# Editing a minibinder against a bacterial DUF5069 domain-containing protein

Target, a bacterial DUF5069 domain-containing protein: MTTTQAHPEAAANERWDGGVVDNEWKPRPRGWMVGDLEWVARMSDKARAQANGTIGEYIYPCPADKRCLEALELDPQAFKAIAVAAHGDDDLLHAVKSASPAIREGRHEFSTARK

Starting minibinder: QKLSKKERRRRVRKIARKKLKEILEEEREEYGLSDEEYLKLMQEETESLNAYLDRREVENASEKEIKEIVERFFEKQ

A model of the two together, with the target as the first chain:
């Protein structure tokens, strides 16, 4: 597979893994969408931060992450590998849709009240 | 008689679970969860919260402090 995230987004140089606010790293807000997928942006920020040792007091996989992953039919370590490898949200979206049996089979449903 | 460390941790978990339930009942109503979905969510949140509490030295925490810890637990999800 030779696909690299397209340069127009400059995703490799953008901070889409959360950022520092008031001297504390934080994942993206809960309502941030990756395509039509809820929670995946925030969850990917945390998974990547855990892999980098920078997650701090944030929790991956937290209970909401587990519900999201169950709906995708992905285990937390598989998603973490996807999140670490992805180059921007478009690449992340493509990889998750390719890996998720639930999405491929048209049975994926997930929503959260945690905004 | 003074409570043992084990009894103090049981007290903390009881208070924390009560606060957790209050939060999850609001989510149940907003999210429209079935009984089965709610029970699974409650089980998973309780397990995660207990692990979160175990990583902290909280056996002597006041009720107010425990509720704040539960709120922070949700903030960190």
């Amino acid at each position: 597979m030779t696909t690299t995230q397209a340069h127009p987004e400059a995703a490799a140089n953008e901070r889409w893994d959360g950022g520092v606010v008031d001297n504390e790293w934080k994942p993206r807000p809960r309502g941030w969408m990756v395509g039509d997928l809820e929670w995946v942006a925030r969850m990917s920020d945390k998974a990547r931060a855990q892999a980098n040792g920078t997650i701090g007091e944030y929790i991956y996989p937290c209970p909401a992450d587990k519900r999201c992953l169950e709906a995708l039919e992905l285990d937390p370590q598989a998603f973490k590998a996807i999140a670490v490898a992805a180059h921007g949200d478009d690449d992340l979206l493509h990889a998750v849709k390719s890996a998720s049996p639930a999405i491929r089979e048209g049975r994926h449903e997930f929503s959260t009240a945690r905004k | 008689q003074k409570l043992s460390k084990k009894e103090r941790r049981r007290r903390v978990r009881k208070i924390a679970r009560k606060k957790l339930k209050e939060i999850l009942e609001e989510e149940r109503e907003e999210y429209g969860l079935s009984d089965e979905e709610y029970l699974k969510l409650m089980q998973e949140e309780t397990e995660s919260l207990n692990a979160y509490l175990d990583r902290r030295e909280v056996e002597n925490a006041s009720e107010k402090e425990i509720k704040e810890i539960v709120e922070r637990f949700f903030e960190k999800q």

The structures and binding effects here are computed predictions, plausible estimates that have not been measured.

1. The mutant carries Y to V at position 31, F to Y at position 73 and F to Y at position 74. Predicted affinity is about unchanged, so the starting design remains the baseline. Binder V31 still lies against target A113 and adds T112, while the new tyrosines keep the contacts of the phenylalanines they replace. Binder Y52 and Q77 lose their packing against target I59 and P63, respectively, with no evident net cost.

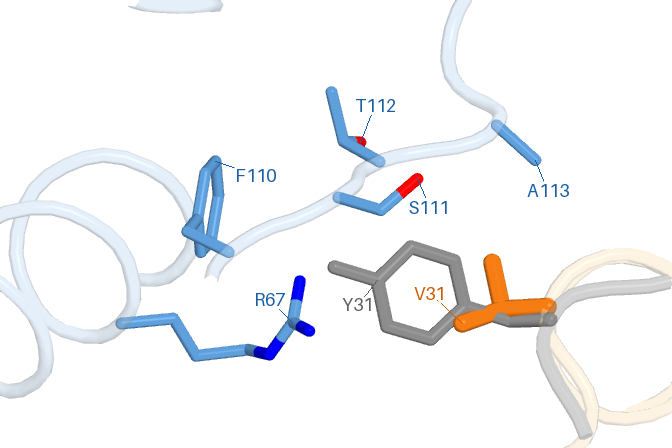
Y to V at position 31, with the old side chain gray, the new one orange and target residues, including T112 and A113, blue. Here and below, any dashes link polar atoms that lie close in one sampled model; the description keeps to bonds found in a majority of the models.

2. The edit is F to V at position 73. Predicted affinity decreases sharply. Binder F73 rests on target I59 in the baseline, but the mutant cannot be placed reliably on the target. Valine may be too short to fill the ring's space, though there are no dependable new contacts to confirm this.

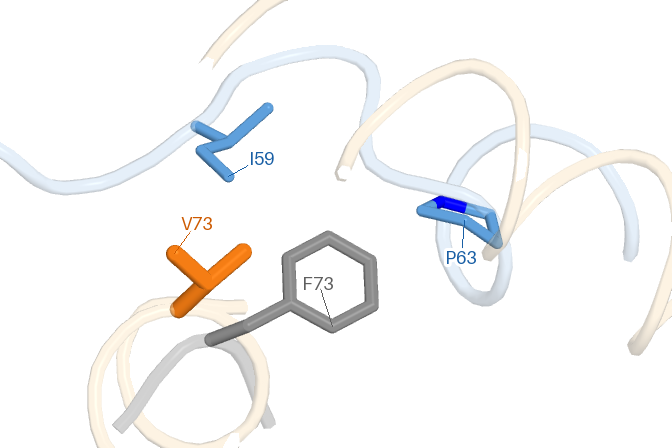
F to V at position 73, with target I59 and P63.

3. Changing E to R at position 27 leaves predicted affinity about level, and the edit is dropped. Binder E27 packs against target R114 and forms a salt bridge with it, whereas arginine finds no stable partner. Binder E45, F74 and Q77 also lose contacts with R114, while the Q77 backbone gains a hydrogen bond to target K46. These R114 contacts appear dispensable.

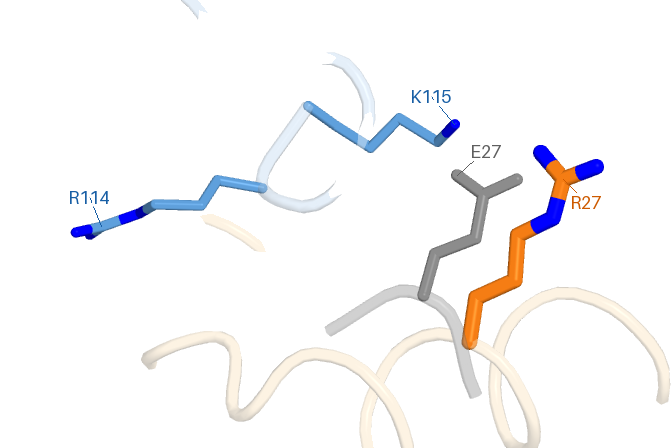
E to R at position 27, with target R114 and K115.

4. With L to E at position 24, predicted affinity decreases. Binder L24 only grazes target R114, and glutamate makes no lasting contact. The losses lie elsewhere: binder E27 and E45 no longer form salt bridges with R114, and binder Y52 leaves target I59. A charge in place of leucine may disturb how the binder's helices sit together.

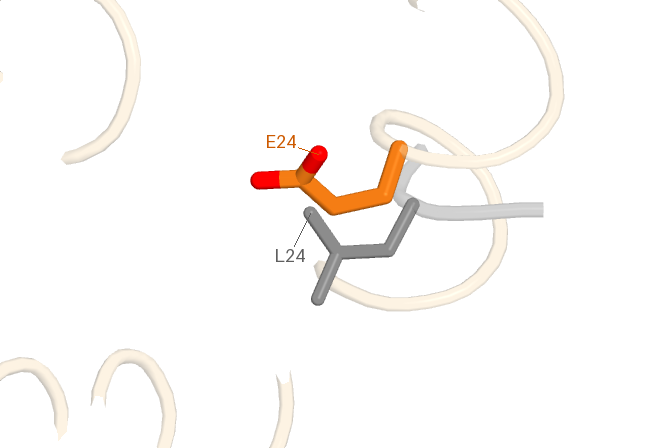
L to E at position 24, with the old binder overlaid on the new pose and no target residue near enough to draw.

5. The edit is Y to W at position 52. Predicted affinity increases, and this mutant becomes the baseline. Tyrosine lies against target I59 alone, while tryptophan covers both I59 and E57. The backbone of binder Q77 also gains a hydrogen bond to target K46. The larger ring probably helps by burying more of the target loop that carries E57 and I59.

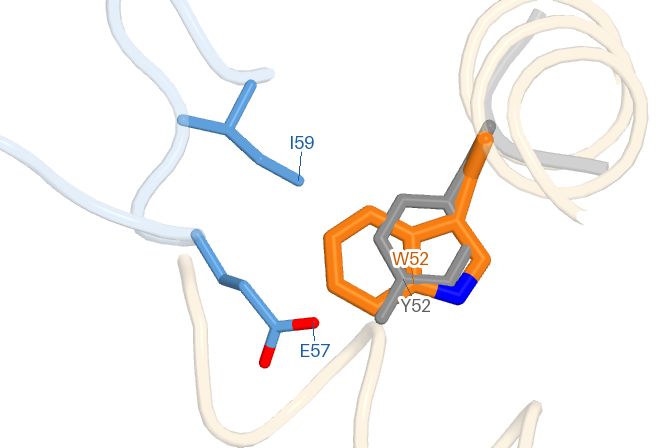
Y to W at position 52, with target E57 and I59.

6. This mutant pairs L to R at position 41 with F to Y at position 73. Predicted affinity increases, and both edits enter the baseline. Binder R41 lies against target R67 as leucine does, despite the like charges, and binder Y73 stays on target I59. Binder E45 gains a salt bridge to R67, W52 gains a hydrogen bond to the target E57 backbone, and binder E44 is no longer close to the like charge of target E70. These changes may outweigh the loss of binder E27's packing on target R114 and Q77's bond to target K46. Neither edit can be credited alone.

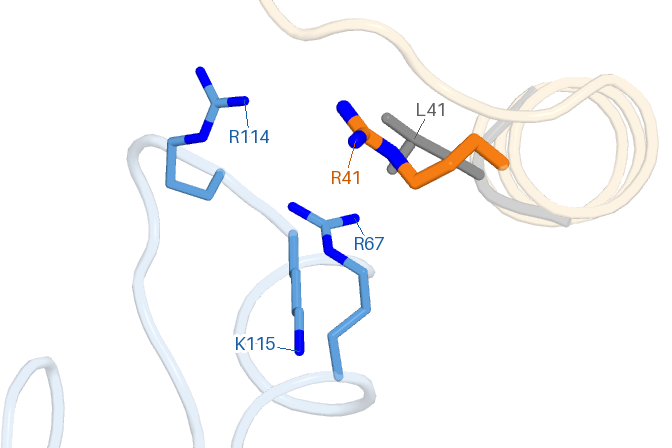
L to R at position 41, with target R67, R114 and K115.

7. The edits are K to N at position 40 and Y to W at position 73. Together they decrease predicted affinity. Binder N40 loses lysine's salt bridge to target E70, and W73 only brushes target I59. Binder W52 also loses its hydrogen bond, although binder E44 gains a salt bridge to target R67. The missing charge, an oversized ring or both could be responsible.

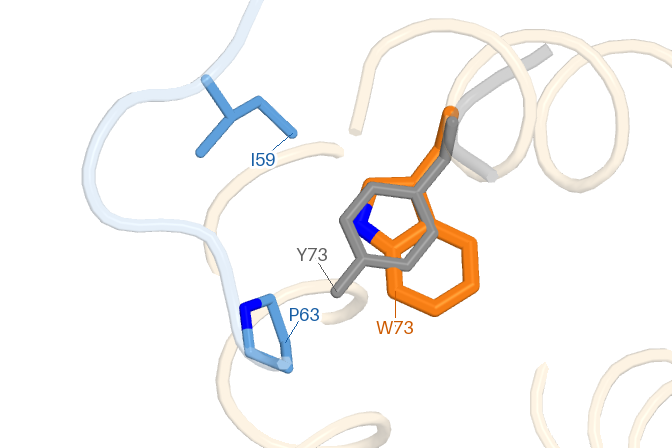
Y to W at position 73, with target I59 and P63.

8. With Y to I at position 31 and K to H at position 76, predicted affinity holds roughly steady and the baseline stands. Binder I31 trades packing on target A113 for glancing contact with A113 through K115. Binder H76 replaces a salt bridge to target E24 with a hydrogen bond, and binder E45 loses its bridge to target R67. Histidine may be tolerated because it preserves the packing on target E57 and Y58 and the backbone pairing with I59.

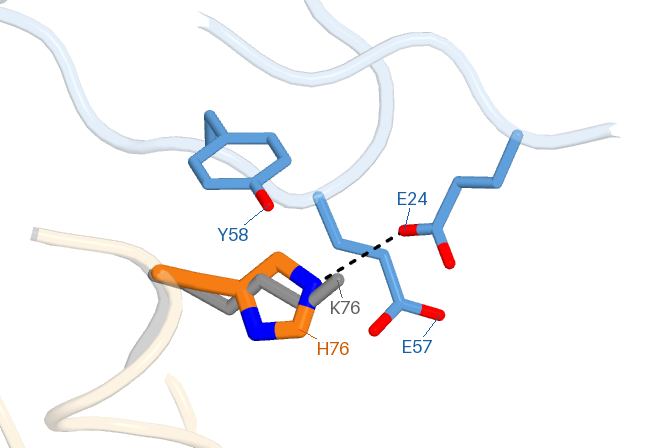
K to H at position 76, with target E24, E57 and Y58.

9. The mutant combines K to R at position 40, E to M at position 45 and F to I at position 74. Predicted affinity decreases. Binder R40 keeps the positive charge but loses target E70, and M45 stays on target P63 but cannot form a salt bridge with R67, which binder E44 takes up. Binder I74 retains the backbone bond to target R30, while W52 loses its hydrogen bond. The lost polar contacts are a plausible cause, but the edits cannot be separated.

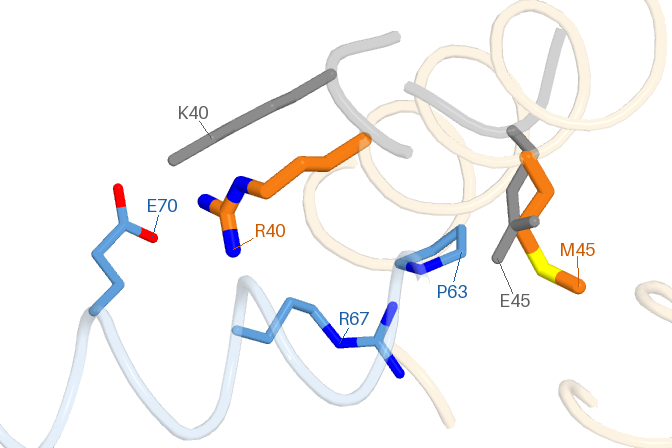
E to M at position 45 and K to R at position 40, with target P63, R67 and E70.

10. The edit K to R at position 21 makes no appreciable difference to predicted affinity and is not kept. Neither side chain holds a contact with the target, and the charge is conserved, which likely explains the result.

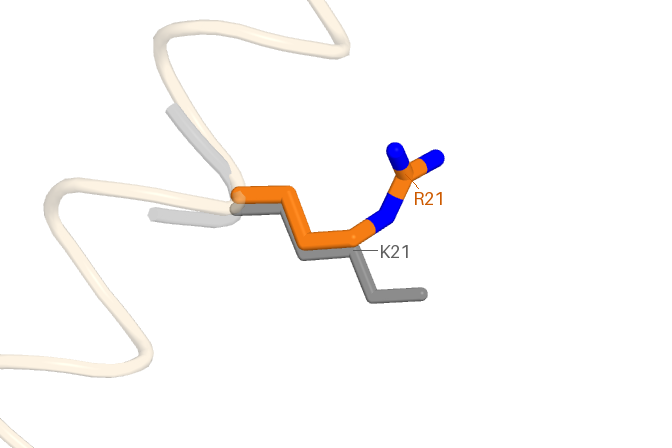
K to R at position 21, with no target residue near enough to draw.

11. The edits are L to W at position 33, R to I at position 56 and E to D at position 75. Predicted affinity increases, and all three are carried forward. Binder W33 reaches target K115, which leucine does not, and binder Y31 joins it there. Aromatic rings are well suited to lysine's long hydrocarbon stem. Binder I56 exchanges a salt bridge with target E57 for packing, and neighbouring R55 gains hydrogen bonds to the backbone of target E57 and Y58. Binder D75 keeps the backbone bond to target R42, while E45 loses its bridge to target R67. Either newly packed patch could account for the gain.

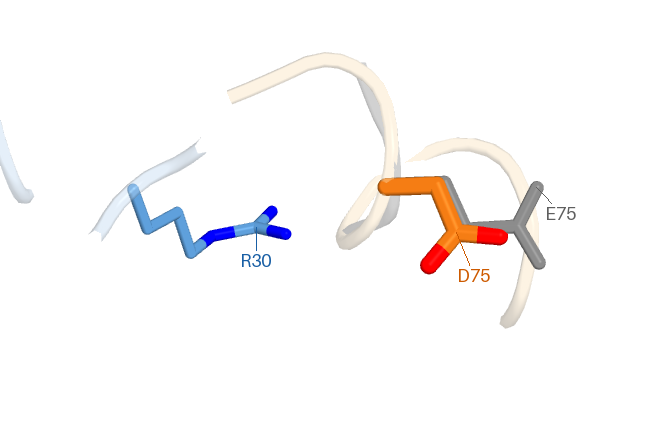
E to D at position 75, with target R30.

12. Changing I to S at position 56 decreases predicted affinity. Serine loses the packing against target E57, and binder R55 lets go of the backbone of target E57 and Y58. This suggests that isoleucine both covers the loop and helps position R55, a role that neither the small serine nor the original arginine appears to fill.

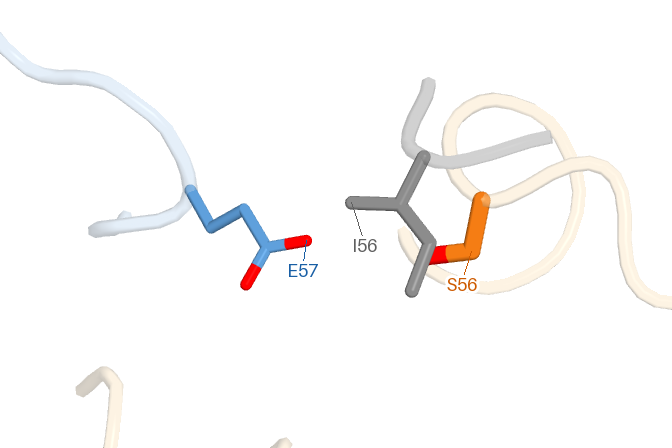
I to S at position 56, with target E57.

13. This mutant has E to I at position 37 and Q to E at position 77. Its predicted affinity decreases. Binder position 37 goes from no stable contact to a faint one with target K115. Binder E77 keeps target R42 and C62 but loses P63 and the hydrogen bond to the A64 backbone, while binder E44 gains a salt bridge to target R67. Glutamate lacks glutamine's amide donor, making position 77 the likelier cause, though it is not tested alone.

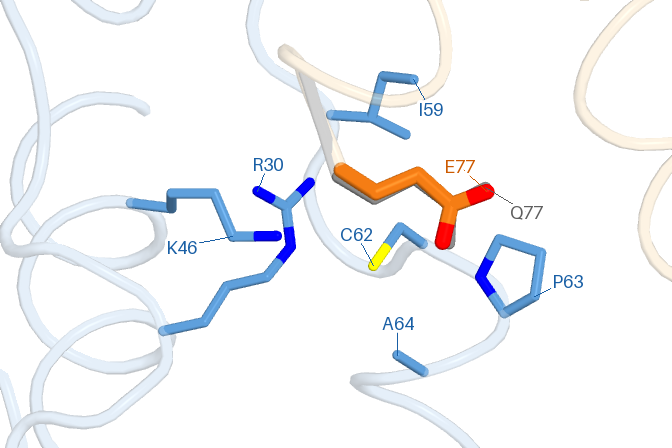
Q to E at position 77, with target residues including C62, P63 and A64.

14. The edit is E to D at position 45. A large decrease in predicted affinity follows. Aspartate still sits against target P63 and adds a salt bridge to R67, and binder E27 gains one with target R114. Only the packing of binder Y31 on target K115 is lost. The contacts do not explain so large a drop.

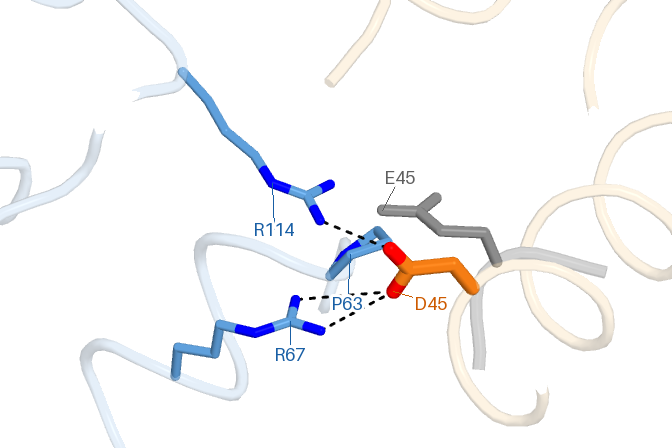
E to D at position 45, with target P63, R67 and R114.

15. With E to Y at position 37, R to F at position 72 and F to R at position 74, predicted affinity decreases steeply. Binder Y37 gains packing on target R114, R74 keeps the backbone bond to target R30, and D75 adds a similar bond. However, binder F72 replaces a salt bridge to target E57 with packing, and binder W52 and R55 lose their hydrogen bonds to that loop. A looser hold on the loop may explain the drop, though no edit is isolated.

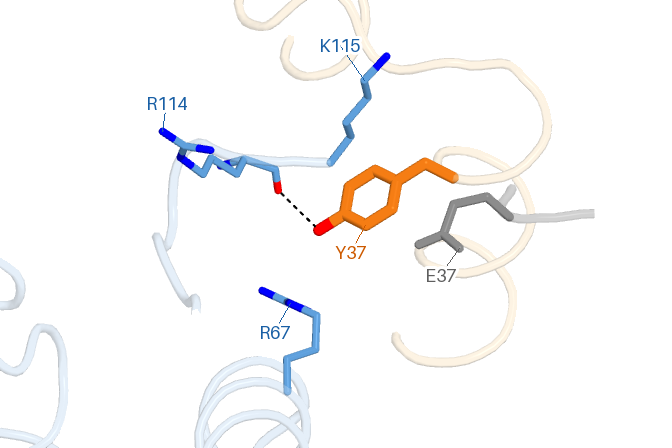
E to Y at position 37, with target R67, R114 and K115.

16. The edit is D to S at position 75. Predicted affinity stays about the same, and the baseline is retained. Both residues bond to target R42 through their own backbone, so the side chain's charge appears unimportant.

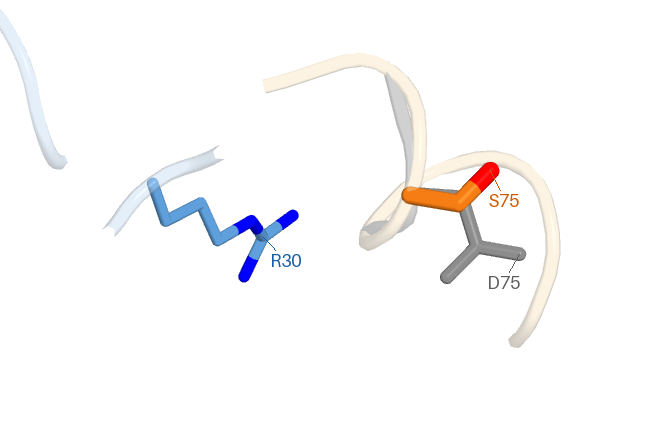
D to S at position 75, with target R30.

The best design is mutant 11, whose predicted affinity is far above that of the start and whose interface is modelled with confidence. It carries W33, R41, W52, I56, Y73 and D75 as its accumulated edits.

Final minibinder: QKLSKKERRRRVRKIARKKLKEILEEEREEYGWSDEEYLKRMQEETESLNAWLDRIEVENASEKEIKEIVERYFDKQ

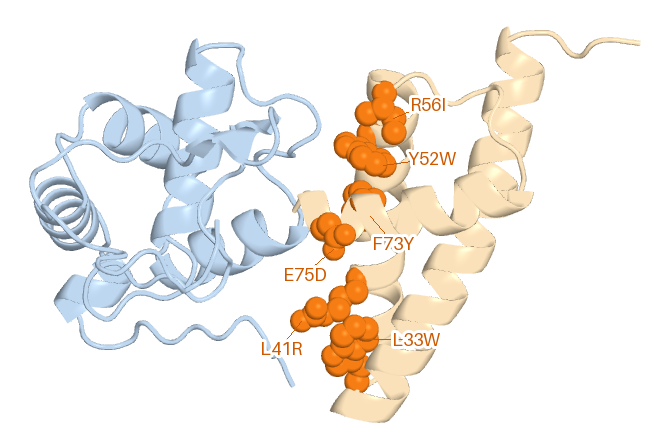
The final complex, with the target pale blue, the binder pale orange and side chains that differ from the start as orange spheres.

The predictions favor a binder that covers the target loop from G56 to I59 and hydrogen bonds to its backbone. On the binder, this means tryptophan at 52, the only edit to improve predicted affinity alone, along with isoleucine at 56, arginines at 55 and 72, and phenylalanine or tyrosine at 73. Binder residues 74 to 77 make backbone bonds to target R30, R42 and I59. Serine is tolerated at 75 and histidine at 76, while glutamine seems preferable at 77. Binder E45 and S48 cover target P63, R41 lies against target R67, and aromatic rings at 31 and 33 meet target K115.

The predictions disfavor valine at binder position 73 and aspartate at 45 strongly, and also serine at 56 and glutamate at 24. Replacing binder K40 or R72, or removing the ring at 74, is suspect only from combined edits. Extra salt bridges are a poor guide here, since several mutants gain one with target R67 and still lose predicted affinity.